Interviewer: The surface this nanobody covers on acylphosphatase is one face of a helix and the strand beside it, rich in charged side chains with a few hydrophobic ones among them.

The target sequence is: MKKRLEAKVYGRVQVVMFRDFTQRNARKLGLTGFARNETDGTVWVVAEGEEEKLKLLLAKLNRGPMFARVEEVEIEWKEPSGKFRDFAIEYAN

The starting binder is: QLQLVESGGGLVQAGGSMRLSCAASRNFTFIVSGWHRQAPGKQRELVAKIVYGNLIYADSVKGRFTISRDNTKNTVYLQMNSLKVEDTAVYYCAAISYEDLKYYWGQGTQVTVSS

The predicted pose of the binder on its target:
């Protein structure tokens, strides 16, 4: 069953290659979407794909890369948009 | 509906030990389970968590605290050794359920470390 995960990642999660970590893991899992640093210091993640793969990505987000300290991940599940073709790194406006 | 209930808090002298327990009402499988704390006037911070068998600790508690889980009792434990006054806080259990993919928080238990 395809789903959409929206996650807001709190902690020491910027300038620790968190978006690169997320992109690598999402691509390995066959997931599409994006990760973006937010001006409030969080990382915003949108991922679409198979529910079981999204659960694995969620676990990866809660762990983070070596130098990250992930304090909390707020999550929301939605219907997939189907409009993503890859997993990208996006930049705040 | 999954409920998380903390127990084991209270007053302890510095250098002492205490074990916190967090019992889940059902849903034995968690993507994430663990403990956060909030001291007066500070932001809530991670203490320790289990992510699919990987144990993650805040730097301030490494070597002193141990997180563990007993799936047969649906319970997550935090063993706190060599307690310091700085460990005084309300401790919250938190988990993400594998089955419903929701984030759950307990109501908190007070830990007070006196010198």
């Amino acid at each position: 069953m395809k789903k959409r995960l929206e996650a807001k990642v709190y902690g020491r999660v910027q300038v620790v290659m968190f978006r690169d970590f997320t992109q690598r893991n999402a691509r390995k899992l066959g997931l599409t979407g994006f990760a973006r640093n937010e001006t409030d210091g969080t990382v915003w993640v949108v991922a679409e794909g198979e529910e079981e793969k999204l659960k694995l990505l969620l676990a990866k987000l809660n762990r983070g890369p070596m130098f990250a300290r992930v304090e909390e991940v707020e999550i929301e599940w939605k219907e997939p948009s189907g409009k993503f073709r890859d997993f990208a790194i996006e930049y705040a406006n | 509906q999954l409920q998380l209930v903390e127990s084991g808090g209270g007053l302890v002298q510095a250098g002492g030990s205490m074990r916190l327990s967090c019992a889940a009402s059902r849903n034995f499988t968690f993507i994430v389970s663990g403990w956060h704390r909030q001291a007066p006037g500070k932001q809530r911070e991670l203490v320790a968590k289990i992510v699919y068998g990987n144990l993650i600790y805040a730097d301030s508690v490494k070597g002193r605290f141990t997180i563990s889980r007993d799936n047969t009792k649906n319970t997550v434990y935090l063993q706190m050794n060599s307690l310091k006054v700085e460990d005084t806080a309300v401790y919250y259990c938190a988990a993400i359920s594998y089955e419903d993919l929701k984030y759950y928080w307990g109501q908190g238990t007070q830990v007070t470390v006196s010198s």

How should I read the comparisons?

Designer: Every structure and binding effect here comes from computation, not measurement. Each mutant is compared with the parent sequence, meaning the best design so far. Numbering runs sequentially along each chain, not by an antibody scheme.

Interviewer: Can you tell me if Leu101 to Glu, in the binder's CDR3, makes it a weaker binder?

Designer: Yes, it is predicted to be weaker. Leu101 rests against the target's Glu51, Lys55 and Trp77, and its backbone hydrogen-bonds to Trp77. The mutant has no reliable pose, but glutamate plausibly gives up hydrophobic contact while bringing a negative charge near Glu51.

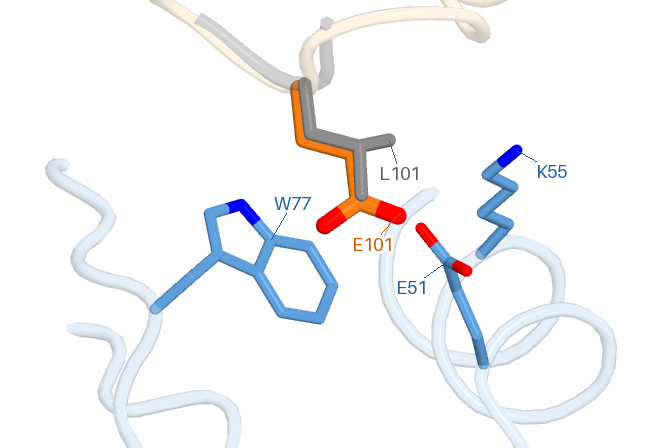
Leu101 to Glu, laid onto the parent's pose, with the old side chain gray, the new one orange, and target residues Glu51, Lys55 and Trp77 blue. Dashes in these pictures mark polar contacts in a single prediction; a bond that most other predictions lack is treated as absent in the text.

Interviewer: Could Leu101 to Trp weaken the interaction?

Designer: Yes, the prediction is that it does. Tryptophan is hydrophobic too, but it may be too bulky for leucine's place beside the target's Lys55 and Trp77. That is an inference, since this complex cannot be modelled with confidence either.

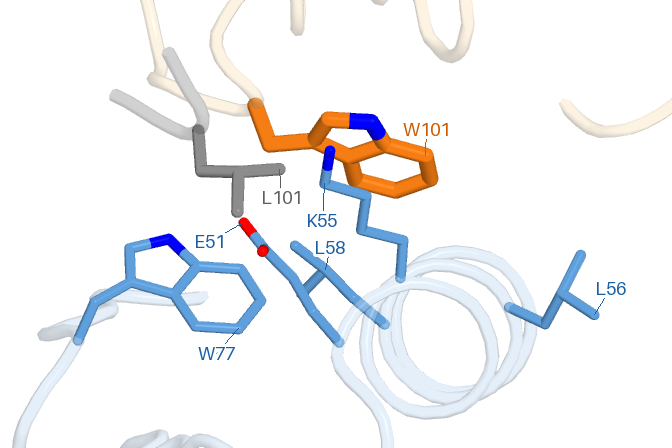
Leu101 to Trp, with target residues including Glu51, Lys55 and Trp77.

Interviewer: Is the Ile31 to Val mutant, in CDR1, a weaker or stronger partner?

Designer: Weaker, it appears from the prediction. Ile31 lies against Lys55 and Ala59 on the target's helix. Valine is one carbon shorter and may not reach them as well, though the mutant's placement is uncertain.

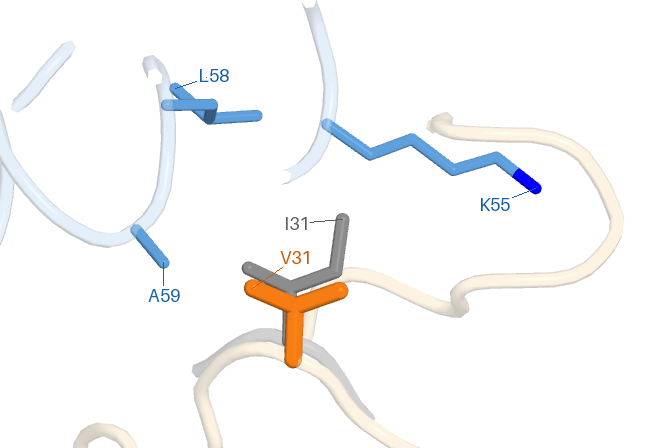
Ile31 to Val, with target residues Lys55, Leu58 and Ala59.

Interviewer: After Ile96 to Phe, in CDR3, how well does the nanobody bind?

Designer: It is expected to bind less well. Ile96 makes a hydrophobic contact with the target's Leu58. No dependable pose emerges for the mutant, so I can only suggest that a rigid ring fits poorly where the smaller, branched chain sits.

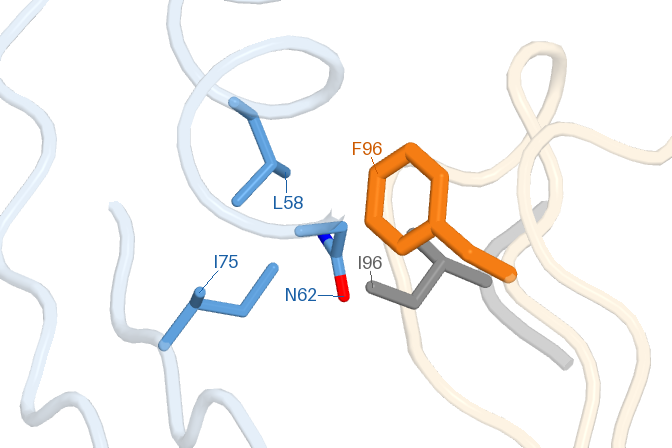
Ile96 to Phe, with target residues Leu58, Asn62 and Ile75.

Interviewer: I wonder whether Lys49 to Leu, in CDR2, makes a weaker binder.

Designer: Yes, far weaker, as computed. Lys49 hydrogen-bonds to the target's backbone at Asn62 and Val70, bridging helix and strand. A leucine side chain cannot donate those bonds, which probably explains the loss, although the mutant's own contacts are unresolved.

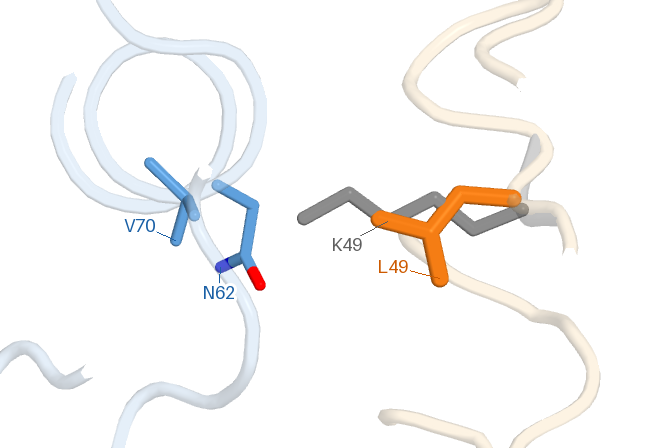
Lys49 to Leu, laid onto the parent's pose, with target residues Asn62 and Val70.

Interviewer: Could Val32 to Asp, in CDR1, weaken the interaction?

Designer: Yes, it is predicted to weaken it greatly. Val32 sits against the target's Asn62. There is no trustworthy pose for the mutant, but burying a carboxylate means stripping away its water, and there may be no positive partner here to repay that cost.

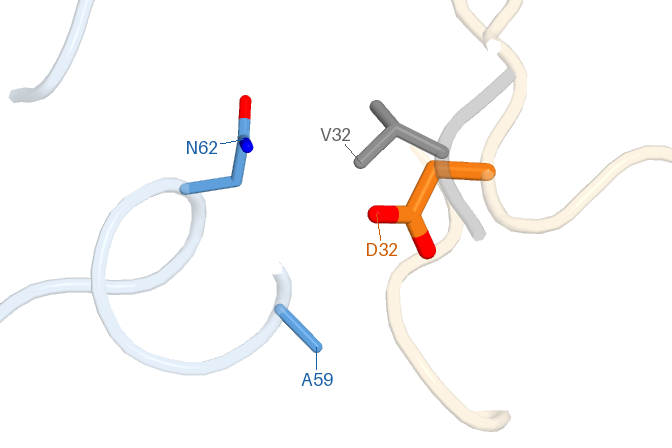
Val32 to Asp, laid onto the parent's pose, with target residues Ala59 and Asn62.

Interviewer: Is the Tyr52 to Glu mutant, in CDR2, a weaker or stronger partner?

Designer: Stronger, by the prediction. Tyrosine contacts only the target's Ala59. Glutamate keeps that contact, lies along Lys60, and forms salt bridges with both Lys60 and Arg63, so matching this positive end of the helix is the likely benefit. The binder's Ile31 also picks up a contact with the target's Leu58. This mutant becomes the parent sequence.

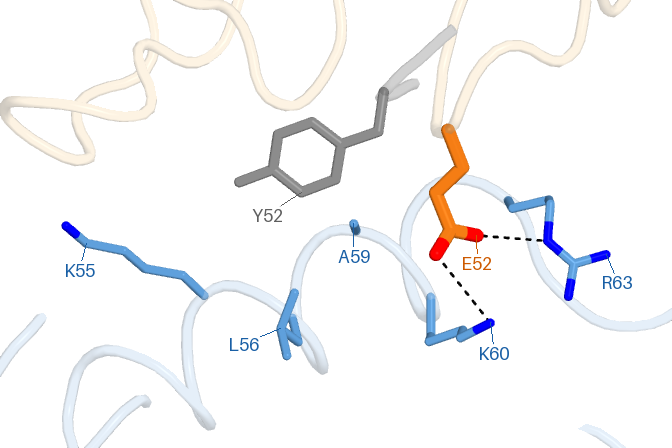
Tyr52 to Glu, with target residues including Ala59, Lys60 and Arg63.

Interviewer: After Tyr103 to Phe, in CDR3, how well does it bind?

Designer: Less well than before, as modelled. In this parent sequence Tyr103 leans on the target's Val73, whereas phenylalanine only grazes it. The two differ by just a hydroxyl, which suggests that a polar tip is useful beside this strand.

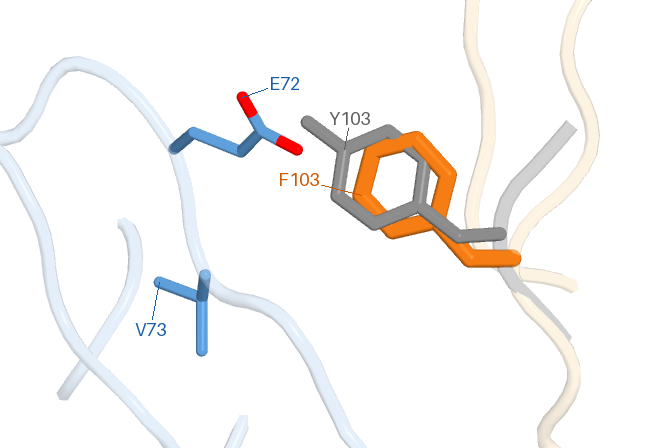
Tyr103 to Phe, with target residues Glu72 and Val73.

Interviewer: Might Ser33 to Val, in CDR1, make this a weaker binder?

Designer: Not weaker; it is predicted to be stronger, in fact. Neither residue keeps a lasting contact with the target, so the contacts don't explain it. Valine might help the nanobody hold its own shape, but that is conjecture. Val33 joins Glu52 in the parent sequence.

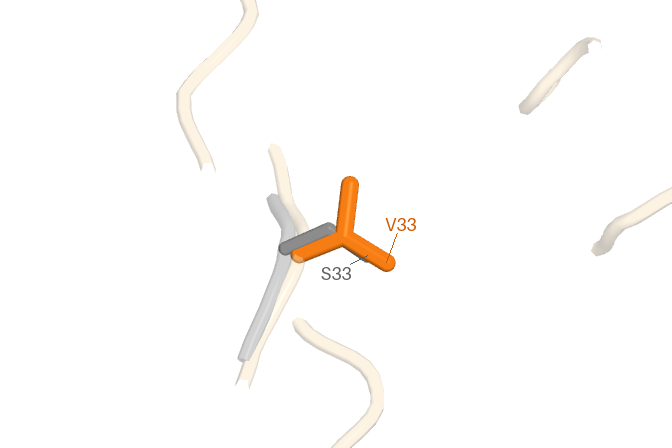
Ser33 to Val, with no target residue near enough to be drawn.

Interviewer: Could Glu99 to Phe, in CDR3, weaken the interaction?

Designer: Unlikely; computed binding stays similar. Either side chain merely brushes the target's Lys55, which may be why such different chemistry matters so little. The parent sequence keeps Glu99.

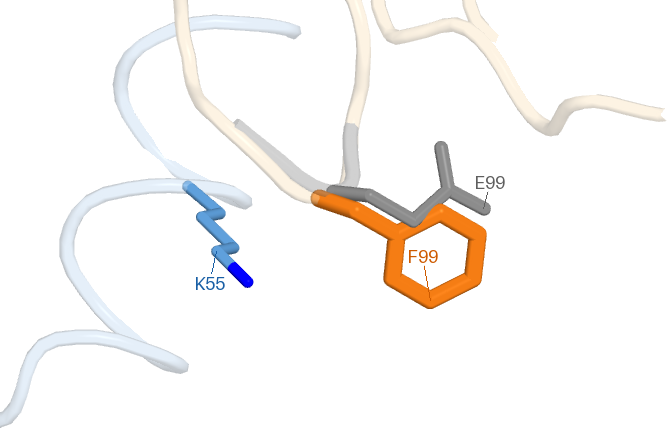
Glu99 to Phe, with target residue Lys55.

Interviewer: Is the Tyr103 to Lys mutant a weaker or stronger partner?

Designer: Stronger, according to the model. In the current parent sequence, the tyrosine rests against the target's Glu72. Lysine makes a salt bridge with that glutamate and a hydrogen bond to the backbone of Val73. Taken with the phenylalanine result, this suggests that the strand favors a hydrogen-bond donor here, especially a positive one. Lys103 is carried forward.

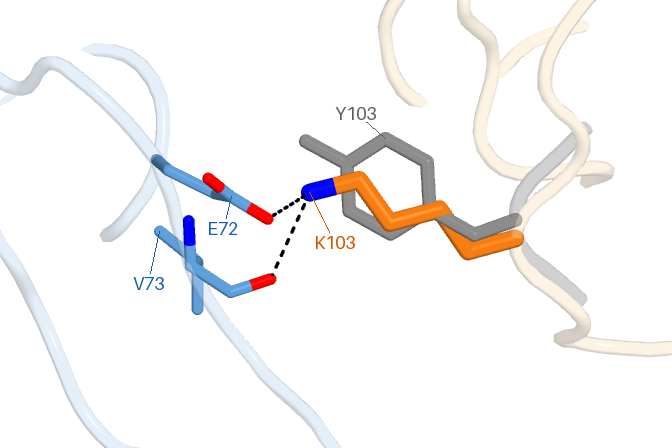
Tyr103 to Lys, with target residues Glu72 and Val73.

Interviewer: After Val51 to Leu, in CDR2, how well does it bind?

Designer: Far less well, the prediction says. Both residues touch the target's Ala59, Asn62 and Arg63, but their neighbors change. The binder's Glu52 loses its packing and salt bridge with the target's Lys60, and the binder's Ile56 comes away from Arg63. A contact gained between the binder's Trp105 and the target's Glu72 does not make up for that. The longer leucine may wedge CDR2 off the helix.

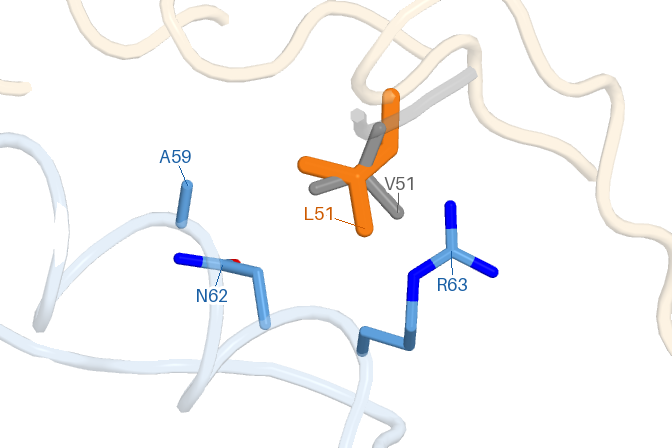
Val51 to Leu, with target residues Ala59, Asn62 and Arg63.

Interviewer: Can you tell me whether Ile31 to Leu makes a weaker binder?

Designer: Yes, it is computed to be weaker. Leucine meets the same target residues as isoleucine, Lys55, Leu58 and Ala59, but the binder's Ile96 loses a contact it has in the parent sequence with the target's Ile75. Since valine also falls short, both the length and the branching of isoleucine seem to matter.

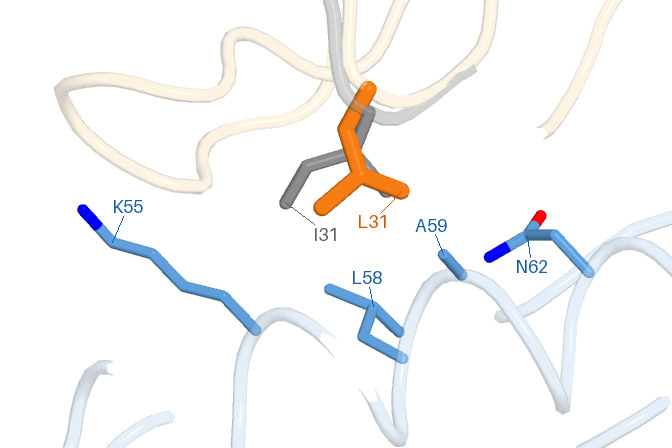
Ile31 to Leu, with target residues Lys55, Leu58, Ala59 and Asn62.

Interviewer: Could Tyr98 to Gly, in CDR3, weaken the interaction?

Designer: Unlikely; it is expected to stay similar. Tyr98 hydrogen-bonds to the target's own Glu52 and lies against its Lys55. Glycine loses both contacts, and the salt bridge from the binder's Asp59 to the target's Arg69 goes too. The backbone hydrogen bond from position 98 to Lys55 survives, and may be the part that counts. The parent sequence is unchanged.

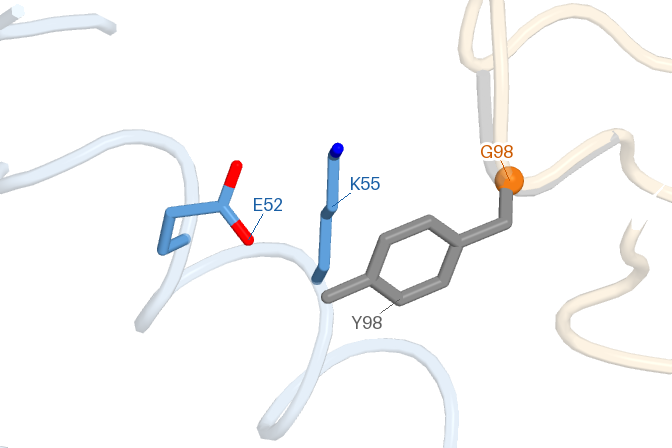
Tyr98 to Gly, with target residues Glu52 and Lys55.

Interviewer: On the present parent sequence, is the Leu101 to Trp mutant a weaker or stronger partner?

Designer: Much weaker, by the prediction. Leucine still nestles among the target's Glu51, Lys55 and Trp77, while the tryptophan mutant again cannot be placed reliably. The mutations adopted elsewhere apparently make no room for a large ring here.

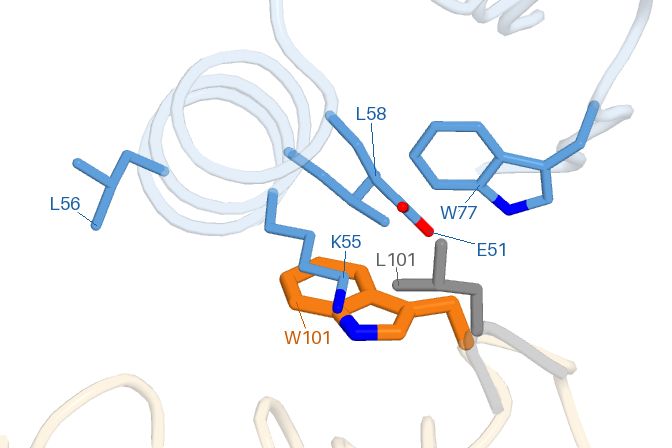
Leu101 to Trp, with target residues including Glu51, Lys55, Leu58 and Trp77.

Interviewer: After Tyr98 to Gln, how well does it bind?

Designer: About as well as before, as modelled. Like glycine, glutamine drops the side-chain contacts with the target's Glu52 and Lys55 but keeps the backbone bond to Lys55. That supports the idea that the main chain does the work here. Tyr98 stays.

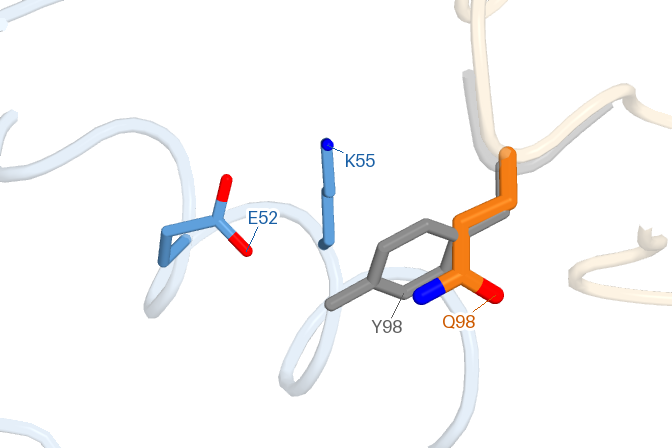
Tyr98 to Gln, with target residues Glu52 and Lys55.

Interviewer: Which design ranks best overall?

Designer: The one combining Tyr52 to Glu, Ser33 to Val and Tyr103 to Lys. It is predicted to bind far better than the starting design, and its interface is modelled with confidence.

Its sequence is: QLQLVESGGGLVQAGGSMRLSCAASRNFTFIVVGWHRQAPGKQRELVAKIVEGNLIYADSVKGRFTISRDNTKNTVYLQMNSLKVEDTAVYYCAAISYEDLKKYWGQGTQVTVSS

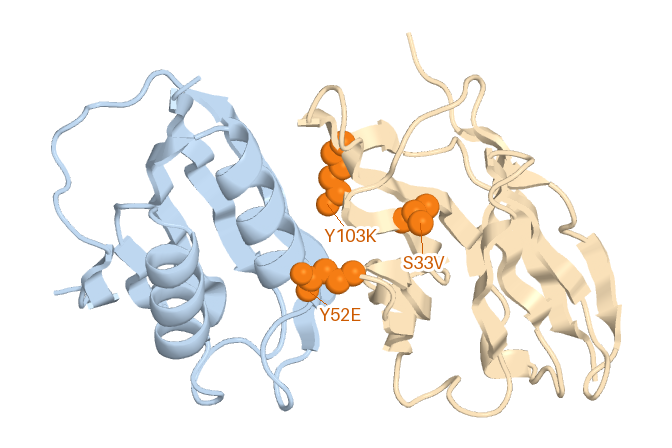
The whole final complex, with the target pale blue, the binder pale orange, and the binder's Val33, Glu52 and Lys103 side chains as orange spheres.

Interviewer: So what does this target want from a binder?

Designer: The predictions favor charges matched to the local surface: glutamate at binder position 52 facing the target's Lys60 and Arg63, and lysine at 103 facing its Glu72. They also favor keeping the binder's Lys49, which bonds to the target's backbone.

Alongside those, they favor aliphatic side chains of the proper size on the binder: Ile31, Val32, Val51, Ile96 and Leu101, plus valine at 33, for reasons the contacts don't show. Binder positions 98 and 99 tolerate the substitutions tried. The framework's His36, Arg44 and Leu46 meet the target's strand, but no mutant tests them.

What the predictions disfavor is extra bulk at binder positions 51, 96 or 101, a shorter or differently branched chain at 31, a negative charge at 32 or 101, and loss of the polar tip at 49 or 103.